The target is the bacterial flagellar protein FliS.

Target sequence: MQNYTTLNNRRPNMNPYLVKDILEATQQQLVIKLYDLAIVSCKKHELRKTNNAIQALIDALNFEEENASQIATGLFKLYKYCQDQMRNSNYPIVVRILSELRESWVSVFNNN

Starting nanobody, numbered sequentially along its chain: EVQLVESGGGLVQAGGSLRLSCVASGISSGLAFMAWYRQPPGNERDWVATIIVIDPSYADSVKGRFTVSRDNAKNTLYLQMNSLEPEDTATYYCWDLLRRIWGQGTLVTVSS

Backbone model:
Amino acid sequence: MQNYTTLNNRRPNMNPYLVKDILEATQQQLVIKLYDLAIVSCKKHELRKTNNAIQALIDALNFEEENASQIATGLFKLYKYCQDQMRNSNYPIVVRILSELRESWVSVFNNN
Amino acid sequence: EVQLVESGGGLVQAGGSLRLSCVASGISSGLAFMAWYRQPPGNERDWVATIIVIDPSYADSVKGRFTVSRDNAKNTLYLQMNSLEPEDTATYYCWDLLRRIWGQGTLVTVSS
């Protein structure tokens, strides 16, 4: 898989906690840290923190690579769905989706 | 190494049903980004269905007749095919979107 996405901070008023963590890690480690932040904050029912972490994942999506655009589109739908579920206090489905996504990325990163 | 192995193909009469399986080996988890394609005799490989975690999508030609699903405990992707027609005759392949690997294929023949 080719990944042309960089985790750049392009949004004004980014949460300083997110920016600090993102700037100090590799691109793969940054993605995993964003999932972990979102999962932990979701388990604590922290809407703003969770949806900001998910927004950072959305902002990192790369729609320009043709072979990656189907994945990016599917992830965009799931991330938006998770943000909506947070607004409806449906925390378990958000944890499930983000955890399964996290496991898939870790598996790919570790197995070449 | 990760390998995908399809099974469940065979000869079935029009109107019948089959369930295809795609078992992943070489990983303990990570079938969150999966698809089914099919290649009719003498034709190119066509997209059939995709599932990203909980979100399935289908080609128009199979909507309402085919259902894609996952069983994480078995590292298995399924394609339930109902109301089969001769035009569904093809070799069916599972595809891992992240790892970009194909299974070996399983032949489905639908007779009239």

All structures and changes in binding described here are computed predictions, not measurements.

## Candidate 1

I27V+L31Q+L98E+R99F is expected to reduce affinity relative to the starting design, which is retained. In that design's CDR3, L98 rests against target I71, W105 and V108, while R99 hydrogen-bonds to target S107 and lies against V108. Binder I27 and L31, in CDR1, make little or no contact. The candidate cannot be placed reliably on FliS. A charged glutamate plausibly suits the hydrophobic patch poorly, but its effect is not isolated.

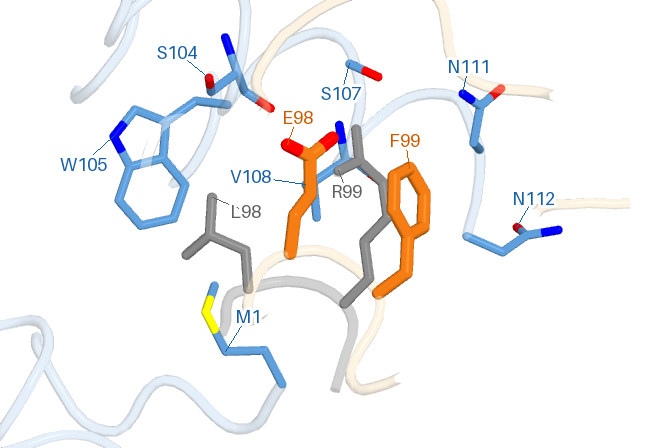
L98E+R99F laid onto the earlier design's pose near target W105, S107 and V108, with old side chains gray, new ones orange and target residues blue. The close-ups each come from a single predicted structure, whose polar contacts are dashed; the text counts only contacts that most of the models share.

## Candidate 2

D55F is expected to enhance affinity greatly and is carried forward. In CDR2, the aspartate forms a salt bridge with target K77, whereas the phenylalanine packs against K77, L78 and Y81 along a target helix. Contacts from binder F33 to target S104 and from binder V53 to target E100 are lost. The gain may reflect broader packing, or the removal of a charge that is costly to bury beside nonpolar residues.

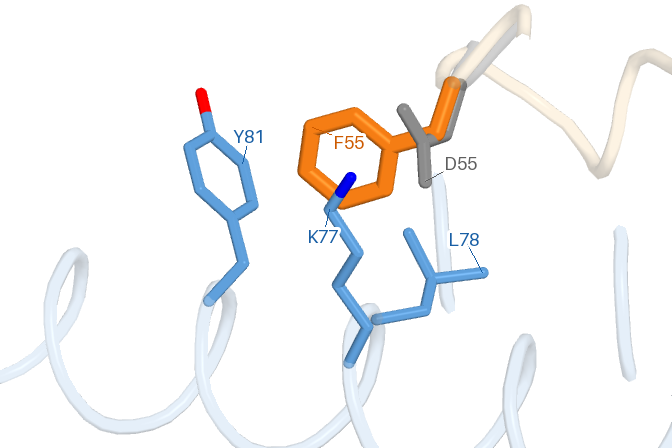
D55F with target K77, L78 and Y81.

## Candidate 3

T50P is predicted to be strongly damaging, so the D55F variant remains the best design so far. Binder T50, in CDR2, hydrogen-bonds to target Q70, and no dependable binding mode emerges once it is replaced. Proline lacks both the hydroxyl and the backbone amide hydrogen, and may distort the strand leading into the loop.

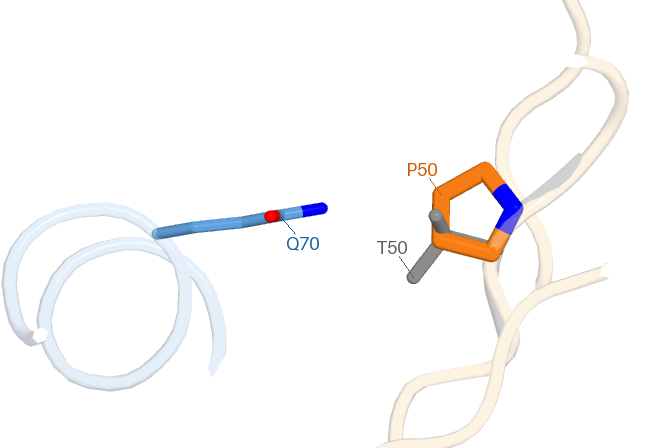
T50P laid onto the earlier design's pose beside target Q70.

## Candidate 4

With F33W+I52F+F55Y+L97Q, the nanobody is expected to be a much weaker binder, and the set is dropped. Beforehand, F33 in CDR1 sits against target I71, L75 and L101, binder I52 covers target G74, binder F55 meets target K77, L78 and Y81, and binder L97 meets target Q70 and I71. The new arrangement is uncertain. Larger rings could crowd the helices and glutamine could weaken nonpolar packing, but no single substitution can be blamed.

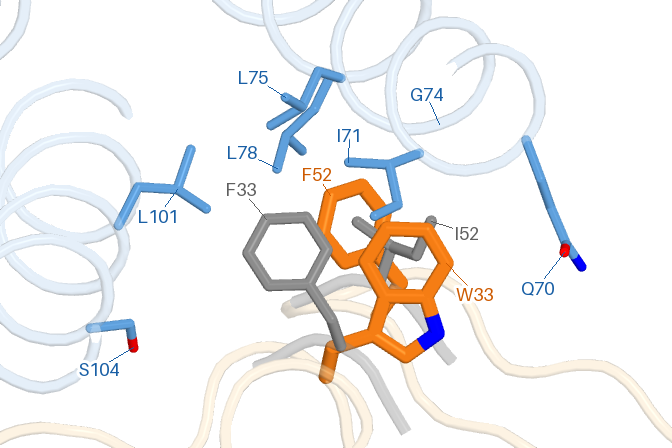
F33W+I52F with target I71, G74, L75 and L101.

## Candidate 5

F33L+I52L is expected to reduce affinity and is not kept. Binder L33 still reaches target L101 but no longer I71 or L75, while binder L52 keeps target G74 and adds L78. Binder I54 gains target I93, but T50 loses its hydrogen bond to target Q70, and binder L97 parts from target Q70 and I71. Leucine may be too small to replace the ring at position 33, although the two substitutions are not separated.

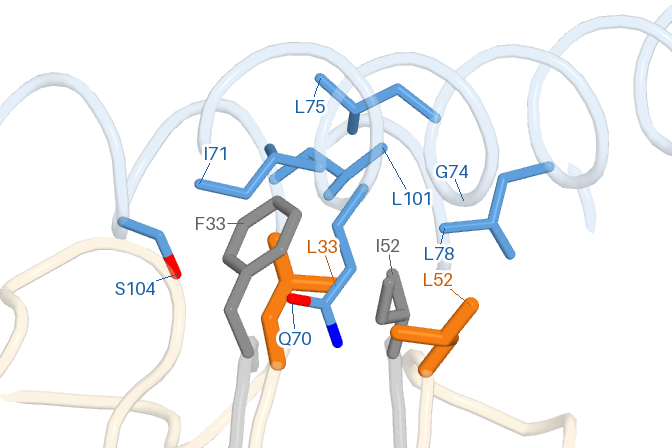
F33L+I52L with target I71, G74, L75, L78 and L101.

## Candidate 6

F55Q is predicted to be tolerated, with no clear change, so F55 stays. Glutamine retains target K77 but gives up L78 and Y81. Elsewhere, binder S29 gains contact with target E103 and a hydrogen bond to S107, and binder F33 regains target S104. Because a neutral amide serves about as well as the ring, the predicted benefit of D55F may owe more to removing aspartate than to aromatic packing.

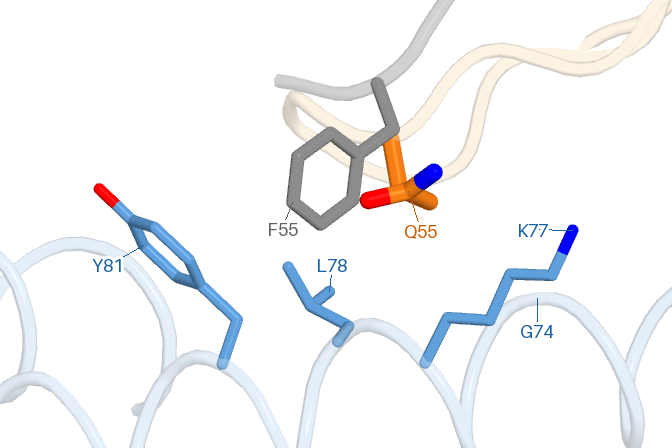
F55Q with target G74, K77, L78 and Y81.

## Candidate 7

T50N is expected to leave affinity about the same and is not adopted. The threonine's hydrogen bond to target Q70 gives way to a glancing contact from asparagine. That bond therefore appears dispensable, which suggests that proline's penalty at this position comes from its effect on the backbone.

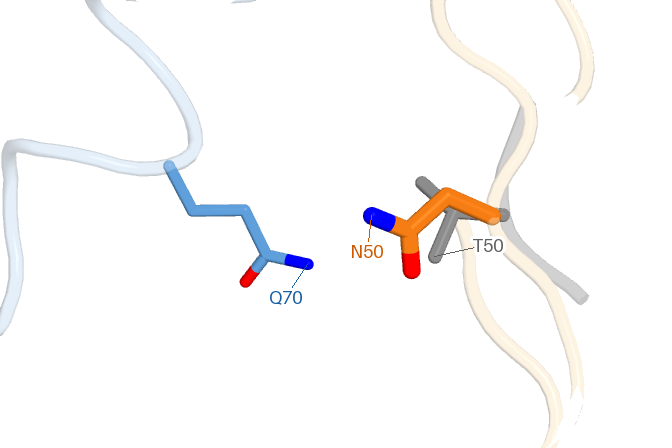
T50N beside target Q70.

## Candidate 8

I27S+T50W+F55Y+R100D is predicted to be highly damaging and is discarded. The nanobody shifts on FliS: W50 lies on target G74 in place of the bond to Q70, and Y55 reaches only target K77. Binder positions 27 and 100 lose marginal contacts with target S107 and N67, respectively, and CDR3 loses packing against target Q70 and V108. New contacts with target E100, E103 and S104 do not compensate. The bulky tryptophan may drive the shift, but it is not tested alone.

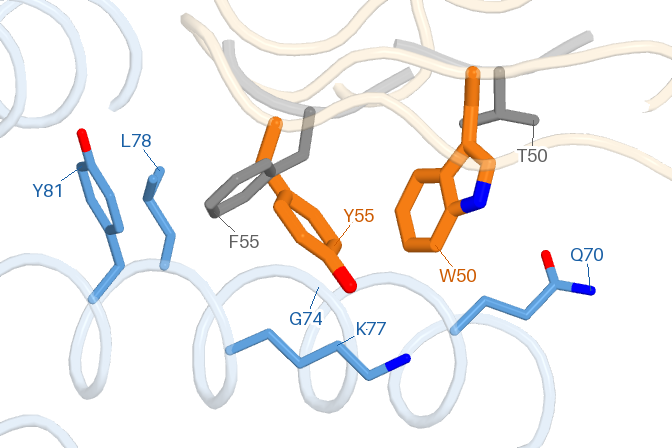
T50W+F55Y with target Q70, G74, K77, L78 and Y81.

## Candidate 9

R99E is expected to reduce affinity sharply, and arginine is retained. Binder R99 hydrogen-bonds to target S107 and packs against V108, whereas the glutamate variant has no well-defined position on the target. Glutamate is shorter, oppositely charged and unable to donate a side-chain hydrogen bond, any of which could explain the loss.

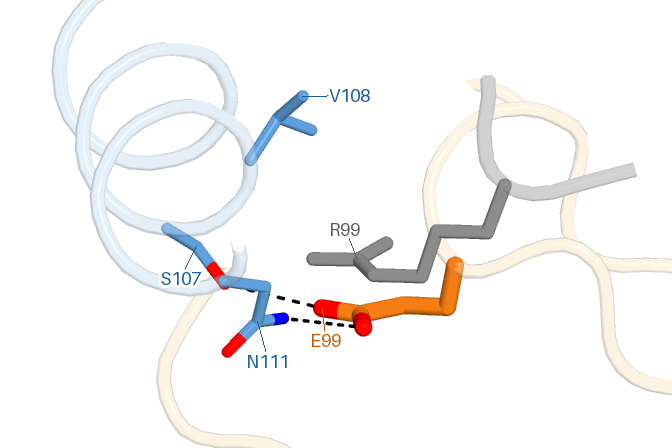
R99E with target S107, V108 and N111.

## Candidate 10

The I27V+S29V+G30D+R99L variant is expected to be a far weaker binder and is set aside. In the best design so far, the three CDR1 residues only graze target E103, S104 and S107, while binder R99 engages target S107 and V108. The variant's contacts cannot be assigned with confidence. Losing arginine again is a plausible cause, though replacing the flexible G30 could also strain CDR1.

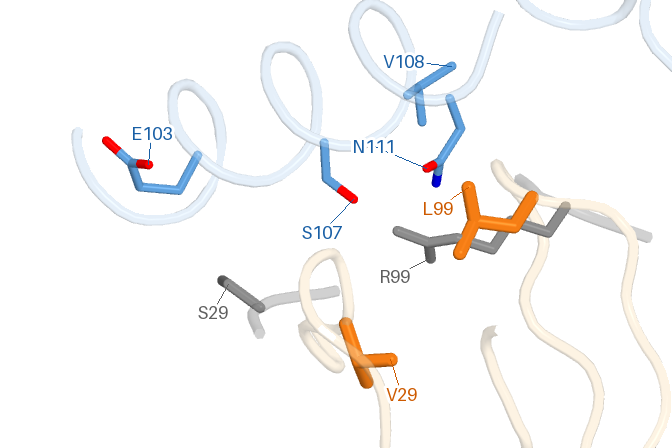
S29V+R99L with target E103, S107, V108 and N111.

## Candidate 11

I27V alone is predicted to be neutral and is not carried forward. Both side chains merely brush target S107, so shortening this peripheral residue changes little. The losses in candidates 1 and 10 therefore probably arise from their other substitutions.

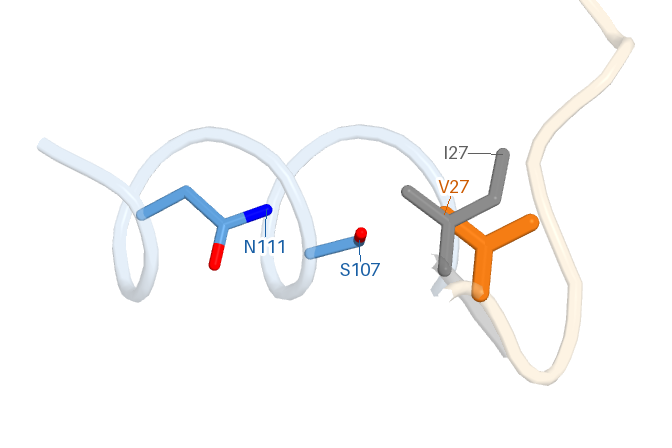
I27V with target S107 and N111.

## Candidate 12

I27K+T50N+V53K+I54L is predicted to be severely damaging and is rejected. Before substitution, binder V53 nestles among target L78, I97 and L101, and binder I54 against target L78, Y81 and I97. No reliable complex is obtained afterwards. Since T50N alone is tolerated and binder position 27 is peripheral, suspicion falls mainly on placing lysine at position 53 against a hydrophobic surface, though the others may contribute.

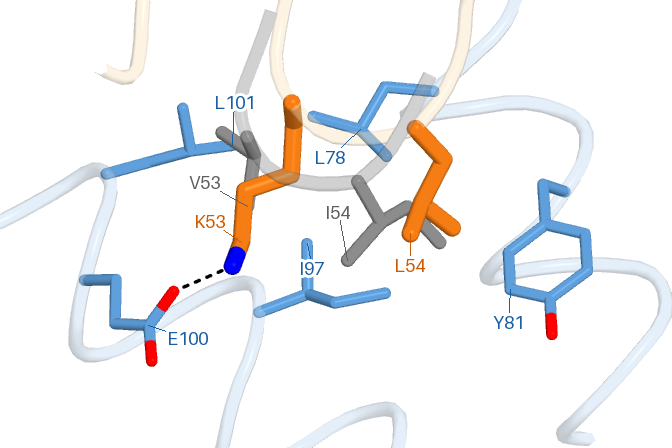
V53K+I54L with target L78, Y81, I97, E100 and L101.

## Candidate 13

F55Q+L97M is expected to have little effect on affinity, leaving the D55F variant as the best design so far. Binder Q55 only skims target K77 and L78, where phenylalanine packs closely, and M97 keeps target I71 but loses Q70. Binder F33 gains target S104 and W105, which may offset these losses.

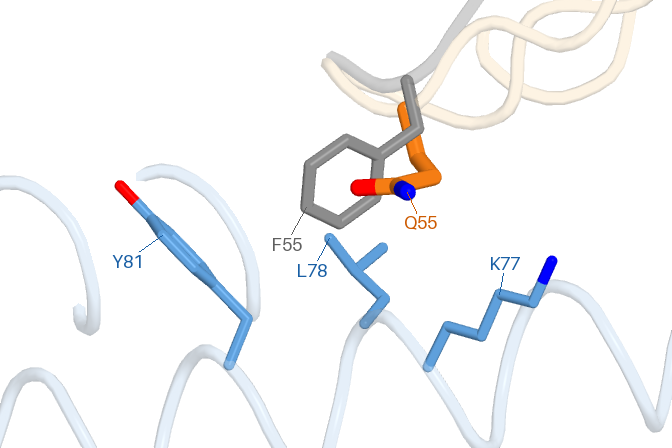
F55Q with target K77, L78 and Y81.

## Candidate 14

L31T+F55Q+L97M+R100K is predicted to be advantageous and becomes the best design so far. Binder Q55 keeps only target K77, and M97 only target I71. Whereas binder R100 grazes target N67, K100 hydrogen-bonds to the backbone of target P12 and lies against M14. In CDR1, T31 comes just within reach of target S104, the backbones of G30 and A32 hydrogen-bond to that serine, and F33 packs against it. Binder N72 loses its hydrogen bond to target E100.

Comparison with candidate 13 points to L31T, R100K or both, at least in this background. A smaller polar residue at position 31 may let CDR1 settle against the helix.

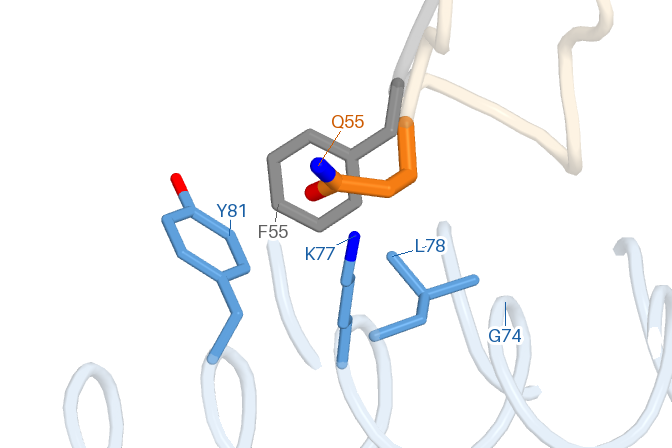
F55Q with target G74, K77, L78 and Y81.

## Candidate 15

T31N+S57D is expected to enhance affinity further, and both substitutions are carried forward. Binder N31, like threonine, makes only faint contact with target S104, and position 57 in CDR2 has no persistent target contact before or after. Binder Q55 gains target L78, while K100 loses target M14. These contacts do not readily explain the improvement.

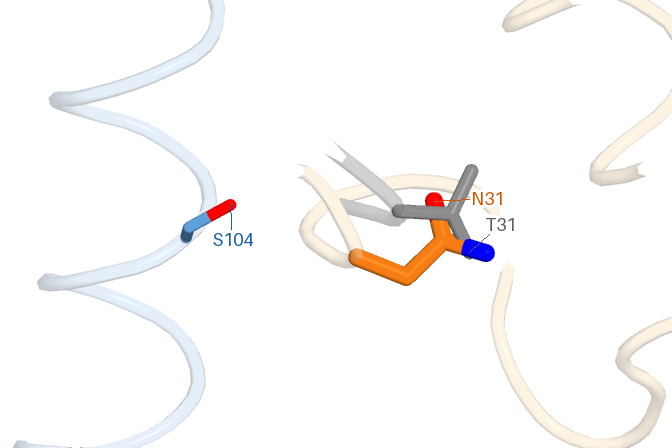
T31N beside target S104.

## Candidate 16

With D57T, the design is expected to be a weaker binder, so D57 stays. Neither residue touches FliS consistently, but binder Q55 loses its packing against target K77 and L78. Aspartate may act indirectly, through the shape of CDR2 or longer-range electrostatics, and may account for part of the preceding gain.

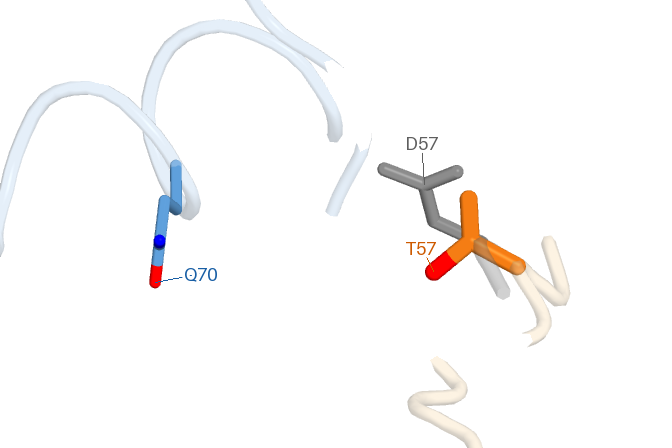
D57T with target Q70.

## Candidate 17

L98P is predicted to be damaging and is not kept. In the best design so far, binder L98 spans target S104, W105 and V108, while proline reaches only V108. The compact ring probably covers too little of this largely nonpolar patch, and it may also constrain CDR3.

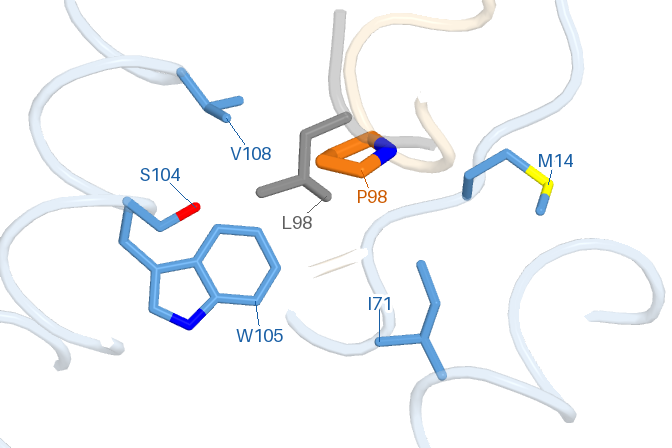
L98P with target I71, S104, W105 and V108.

## Candidate 18

S29A+G30S+F33V+L98Q is expected to reduce affinity greatly, and none of it is retained. Beforehand, binder S29 touches target E103 and the G30 backbone bonds to target S104. Binder F33 contacts target I71, L75, L101, S104 and W105, and L98 covers target S104, W105 and V108. The candidate's binding mode is unresolved. Shrinking F33 while making L98 polar plausibly erodes the hydrophobic center of the interface, but individual effects are unknown.

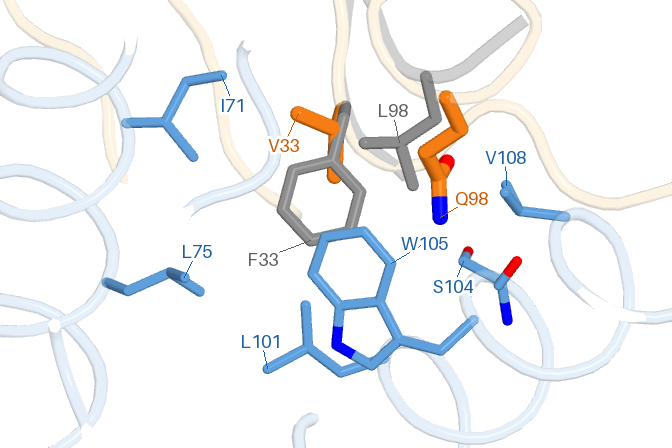
F33V+L98Q with target I71, L75, L101, W105 and V108.

## Final design

The best design overall is candidate 15. It carries L31N+D55Q+S57D+L97M+R100K and is expected to be a much stronger binder than the starting nanobody, with a confidently predicted interface.

Final sequence: EVQLVESGGGLVQAGGSLRLSCVASGISSGNAFMAWYRQPPGNERDWVATIIVIQPDYADSVKGRFTVSRDNAKNTLYLQMNSLEPEDTATYYCWDMLRKIWGQGTLVTVSS

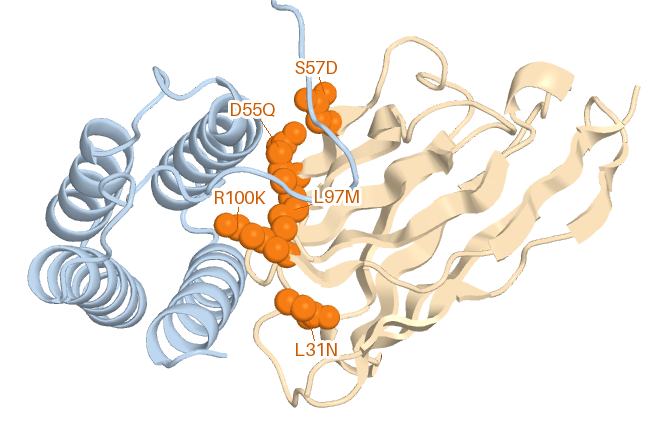
The whole final complex, with the target pale blue, the binder pale orange and side chains that differ from the start as orange spheres.

The predictions favor a binder that covers the nonpolar surface of the FliS helices with well-fitted hydrophobic side chains. Binder F33 supplies a ring against target I71, L75, L101 and W105. Binder V53 and I54 together supply branched aliphatic groups for target L78, Y81, I97 and L101, while binder L98 covers target W105 and V108. Binder I52 and a leucine or methionine at position 97 extend the packing to target G74 and I71.

Around this center, the favored design has binder R99 hydrogen-bonding to target S107, the CDR1 backbone bonding to target S104, and framework R70 forming a salt bridge with target E100. At binder position 55, uncharged phenylalanine or glutamine is preferred to aspartate despite the lost salt bridge, whereas at position 57 aspartate is preferred to threonine without any lasting target contact. A small polar residue at binder position 31 and lysine at 100 are favored in combination with other substitutions, and positions 27 and 50 tolerate conservative changes.

The predictions argue most directly against proline at binder positions 50 and 98, aspartate at 55 and glutamate at 99. Less certainly, because the evidence comes from combined substitutions, they disfavor resizing F33, adding a bulky ring at 50, and placing charged or polar side chains at 53 or 98.